The target is a stretch of the protein with UniProt accession Q9FT69: LSTWVAHKDCLVLAATGSGKSLCFQIPALLTGKVVVVISPLISLMHDQCLKLSRHKVSACFLGSGQLDNCIEEKAMQGMYQIIYVCPETVVRLIKPLQKLAKTHGIALFAIDEAHCVSKWGHDFRPHYRKLSVLRENFCASNLEFLEYDVPIMALTATATVNVQEDILESLHLSKET

The starting binder is a nanobody of 121 residues: QLQLVETGGGLVKPGGSLRLSCVVSGFTFSHYAMGWVRQAPGKELEWVSSISDSGGRTYYEDSVKGRFTISTDNAKNTLYLQMSSLKPEDTAVYYCARYSRDWGYTSFDYWGQGTQVTVSS

Residues are numbered sequentially along each chain, not by an antibody scheme. The site on the target includes a helical surface running from I42 to R54, a short strand from A59 to F61, a loop from S64 to N69, and nearby I71, K74, M79 and Y80. All structures and binding changes here come from computer prediction, with nothing measured at the bench.

Each design is made from the parent sequence, meaning the best one so far. At first this is the starting nanobody, which the model cannot place on the target with confidence.

What happens when the binder takes T58->I in CDR2, E61->K in the framework and G104->T in CDR3?

Predicted binding is unchanged and remains poor. Even with the charge at position 61 reversed, the placement is too uncertain for contacts to be read, and the mutations are dropped.

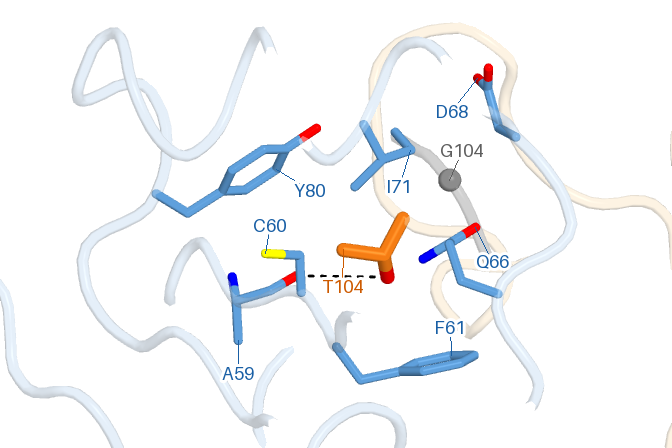
Binder G104->T is shown with target residues including F61, Q66 and Y80, with the old side chain gray, the new one orange and the target's residues blue. Each close-up shows one of several predicted models, with close polar atoms joined by dashes; the discussion ignores those that don't recur across predictions.

What about S50->G in CDR2, with G104->T and Y105->E in CDR3?

This combination is expected neither to help nor to hurt. Removing a small side chain and swapping an aromatic ring for an acid still yields no reliable binding position, so the starting sequence stays.

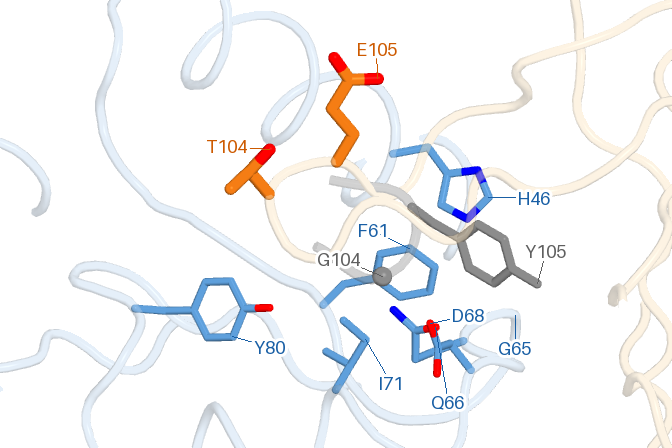
Binder Y105->E and G104->T appear with target residues including H46, F61 and Y80.

Does pairing A33->N in CDR1 with G104->T make a difference?

No, predicted binding is as poor as before. The model again settles on no trustworthy arrangement, and neither mutation is kept.

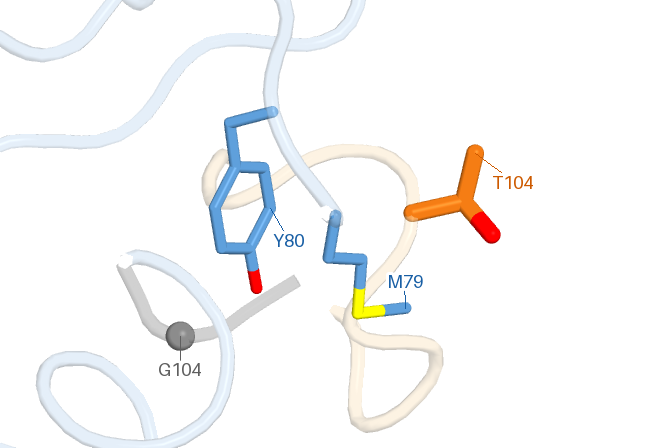
Binder G104->T is drawn with target M79 and Y80, the old binder overlaid on the new pose.

How does the binder fare with E61->R, G104->T and S107->M?

Predicted binding is greatly improved, and this design becomes the parent sequence. The nanobody now has a defined position. Its framework R61 forms a salt bridge with target D47 and rests against target S43. In CDR3, M107 lies against target H46, C49 and L50, with a backbone hydrogen bond to target S53. Binder T104 only grazes target S58, M79 and Y80.

Arginine complements an aspartate that glutamate would tend to repel, and methionine offers the helix more nonpolar surface than serine does. Both are plausible reasons, but neither mutation is tested alone. The earlier designs suggest that T104 is not enough, even alongside a positive lysine at 61.

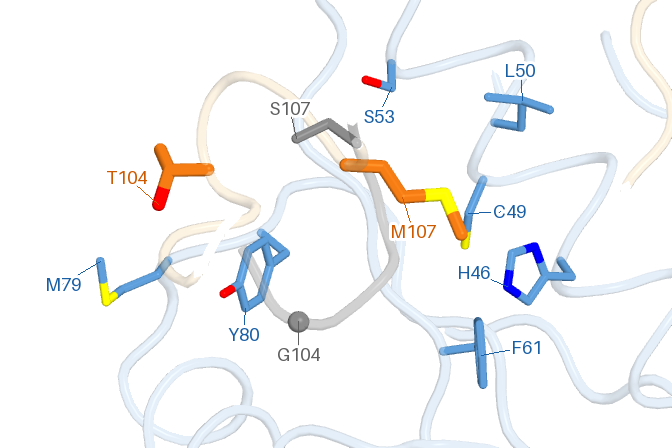
Binder S107->M and G104->T are shown with target residues including H46, C49, L50 and M79.

What follows from Y59->F in CDR2, together with W103->A and T106->Y in CDR3?

Predicted binding is reduced, so the parent sequence stands. Binder W103 spreads across target C60, F61, Q66, I71 and Y80, whereas alanine touches target K74 and M79 and makes a backbone hydrogen bond to Y80. The binder's new Y106 reaches target F61, Q66 and I71, but gives up the hydrogen bond that T106 makes to target S53.

Binder F59 meets target G65 and L67 just as tyrosine does, although binder R57 loses its hold on target Q66 and L67. Losing the tryptophan ring and these hydrogen bonds probably outweighs the new packing, but the cost cannot be assigned to one mutation.

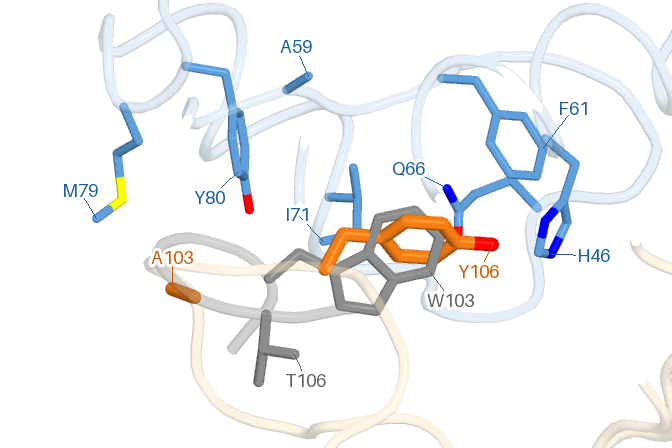
Binder W103->A and T106->Y appear with target residues including F61, Q66, I71 and Y80, the old binder overlaid on the new pose.

What does S54->K in CDR2 do on its own?

It leaves predicted binding essentially unchanged and is not kept. Neither serine nor lysine stays in touch with the target, so the added charge has no evident partner.

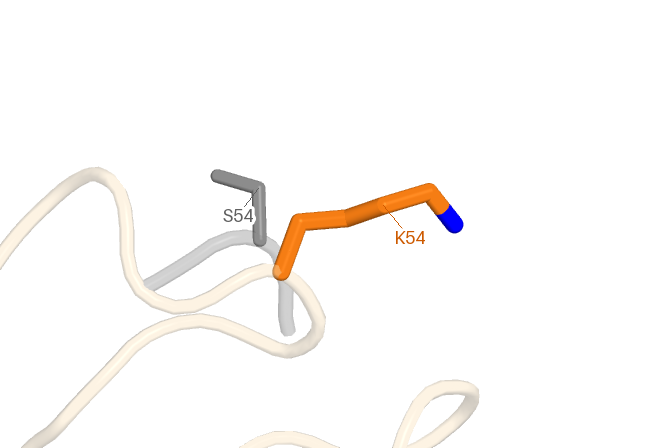
Binder S54->K is shown, with no target residue close enough to draw.

What is the effect of A33->N and G35->A in CDR1, plus R101->K in CDR3?

Predicted binding is slightly improved, and all three enter the parent sequence. Binder N33 leans on target L67 as alanine does, while position 35 makes no lasting contact either way. Binder K101 only brushes target D68 and K74, giving up the backbone hydrogen bond between R101 and K74. Binder E44 also loses its salt bridge to target K51. These contacts do not explain the small gain.

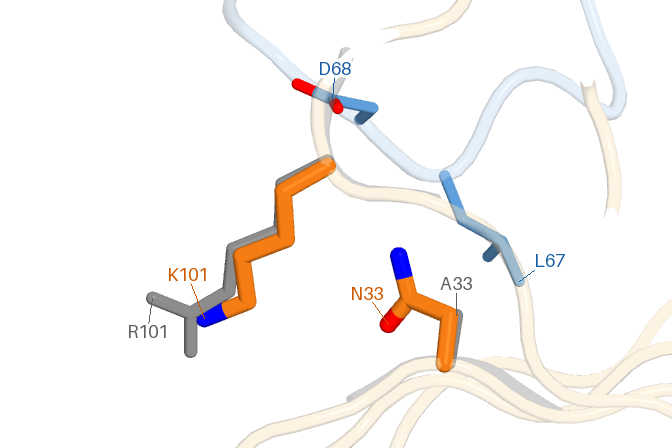
Binder A33->N and R101->K are drawn with target L67 and D68.

Do H31->S, T58->I and Y105->K, one in each CDR, shift the prediction?

Predicted binding is about the same, and the parent sequence is retained. None of these positions engages the target steadily, before or after mutation.

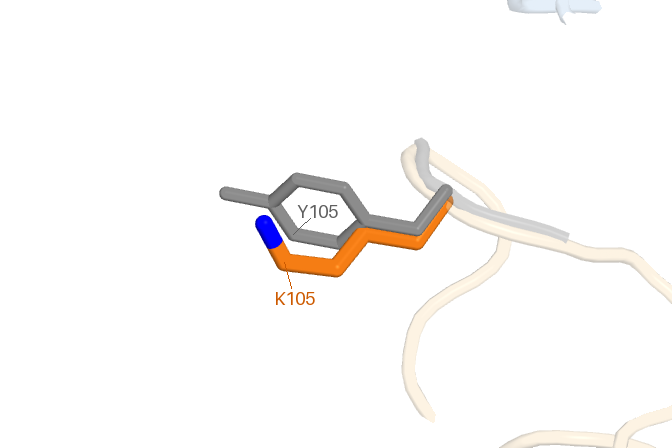
Binder Y105->K is shown without target residues, as none is near enough.

What comes of D53->P in CDR2?

The mutation is expected to be about neutral and is left out. Binder position 53 has no stable target contact as either aspartate or proline. Elsewhere, binder E44 gains a salt bridge to target R54, and binder Y59 settles against target S64 and hydrogen bonds to its backbone. Extra contacts in a model need not mean better predicted binding.

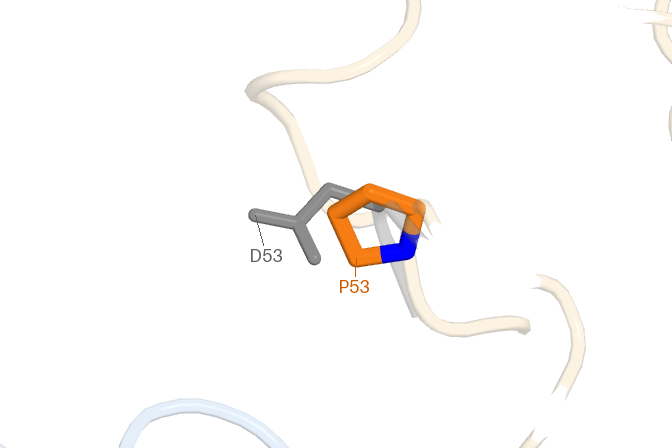
Binder D53->P appears with no target residue in drawing range.

And H31->K alone, in CDR1?

Predicted binding is effectively unchanged, so histidine stays. Like histidine and serine at this position, lysine finds no consistent partner on the target.

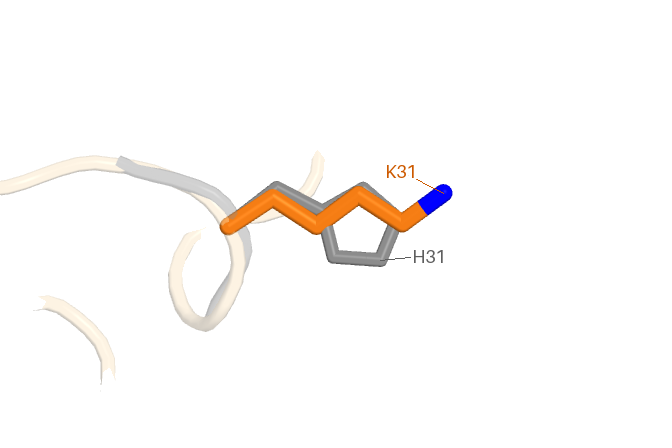
Binder H31->K is pictured with no target residue nearby.

What if H31->K and D53->P are combined with the framework mutation K65->Q?

Together they leave predicted binding about where it is, and none is adopted. No mutated residue holds a target contact. Binder Y59 again gains its packing and hydrogen bond at target S64, again without a clear benefit.

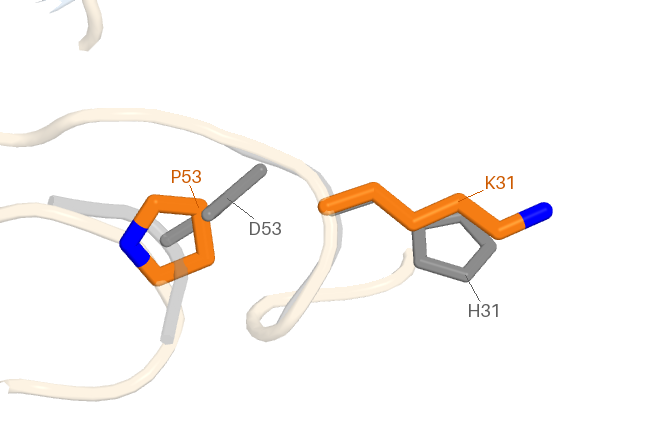
Binder H31->K and D53->P are shown, too far from the target for its residues to be drawn.

How does the design respond to S50->N, S52->N and D53->P, all in CDR2?

Predicted binding is roughly unchanged, and the parent sequence remains. Binder S50 only skims target H46 and L67, while the longer asparagine presses on L67 and hydrogen bonds to the backbone of target G65. Binder position 52 stays at the fringe of target L67, and 53 has no regular contact. Binder E44 regains its salt bridge to target K51, and binder M107 reaches target F61. The added contacts bring no net gain, perhaps partly because polar groups must shed water to form them.

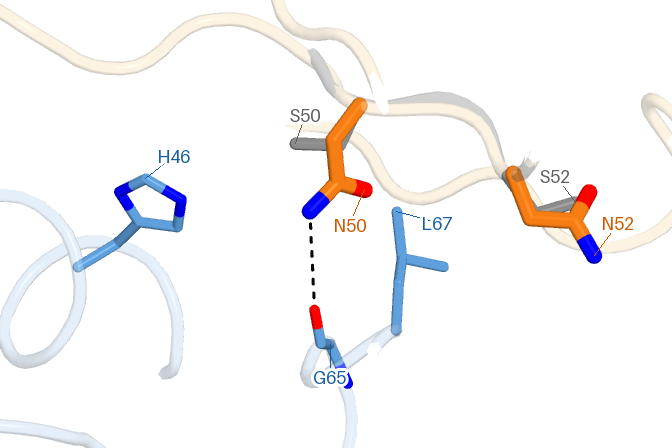
Binder S50->N and S52->N appear with target H46, G65 and L67.

What do T58->I and Y105->K do when H31 is left in place?

They are expected to help slightly, and both join the parent sequence. Neither position contacts the target steadily in either form. Binder Y59 gains packing against target S64, but that also occurs in designs with no improvement, so the cause is unclear. The same pair is neutral alongside H31->S, which is reason to treat this small gain cautiously.

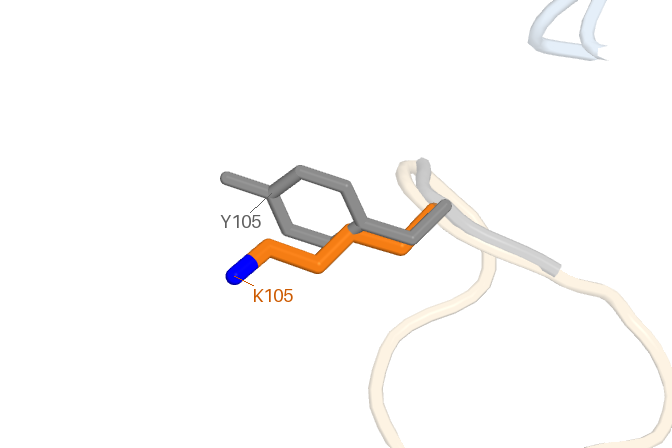
Binder Y105->K is pictured with no target residue close enough to include.

On this parent sequence, what is the result of H31->K, D53->P and K65->Q?

Predicted binding is again largely unchanged, and the mutations are set aside. These positions still lack regular target partners. The contacts of binder S52 with target L67 and of binder Y59 with target S64 fall away, suggesting that neither is essential.

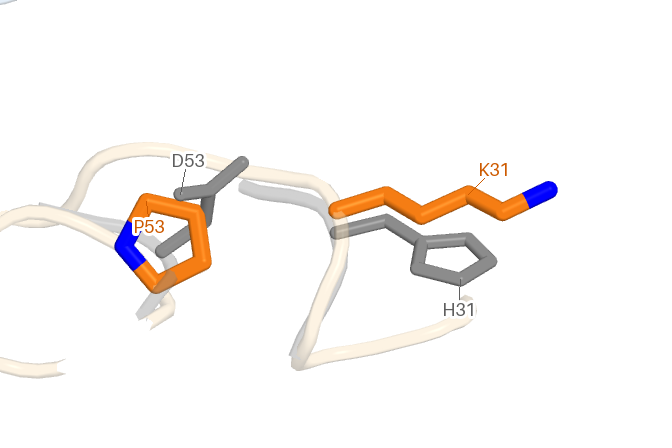
Binder H31->K and D53->P appear without any nearby target residue.

What does W103->V in CDR3 do by itself?

It is expected to hurt, so tryptophan stays. Valine keeps contact with target I71 and Y80, adds target K74 and makes a backbone hydrogen bond to Y80, but no longer reaches target C60, F61 or Q66. Binder T104 also loses its packing on target M79, and a new hydrogen bond from binder R57 to target N69 does not make up the difference. This design isolates position 103 and agrees with the one containing alanine there: a small nonpolar side chain seems unable to cover the surface that tryptophan's broad ring spans.

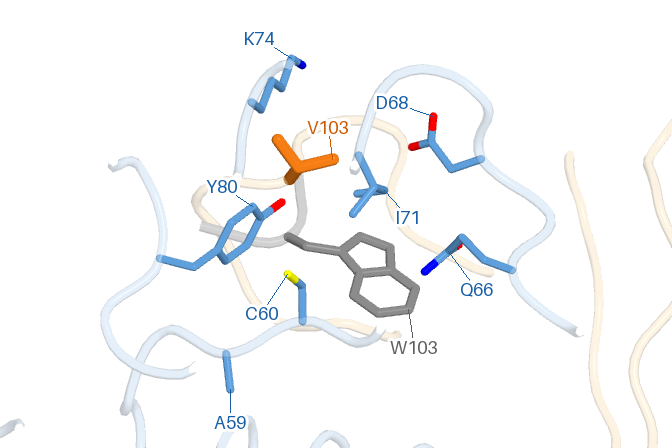
Binder W103->V is shown with target residues including C60, Q66, I71, K74 and Y80.

Which design comes out best overall?

It carries A33->N, G35->A, T58->I, E61->R, R101->K, G104->T, Y105->K and S107->M. Its predicted binding is greatly improved over the start, and its interface is modelled with moderate confidence.

Its sequence is: QLQLVETGGGLVKPGGSLRLSCVVSGFTFSHYNMAWVRQAPGKELEWVSSISDSGGRIYYRDSVKGRFTISTDNAKNTLYLQMSSLKPEDTAVYYCARYSKDWTKTMFDYWGQGTQVTVSS

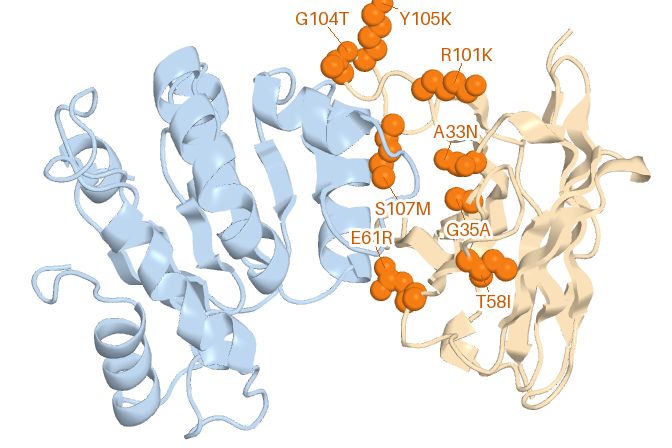
The whole final complex is shown with the target pale blue, the binder pale orange and side chains that differ from the start as orange spheres.

What does this target want from a binder?

The predictions favor a large aromatic residue at binder position 103, with tryptophan covering target C60, F61, Q66, I71 and Y80. Along the target's helical surface, they favor arginine at binder 61 opposite D47 and a long nonpolar side chain at binder 107 against H46, C49 and L50, though these arrive together with T104 and their separate worth is unknown.

Unmutated residues complete that surface in the model: binder L45, F108 and W111 gather at target L50, and binder W47 and Y99 at target H46. Binder R57 and Y59 hold the target loop by packing on L67 and hydrogen bonding to the nearby backbone, while the small, polar binder T106 bonds to target S53.

The predictions argue against shrinking W103, and an acid facing target D47 is probably best avoided. They offer little reward for the changes tried at binder positions 31, 53, 54 and 65, which lie outside the contact surface.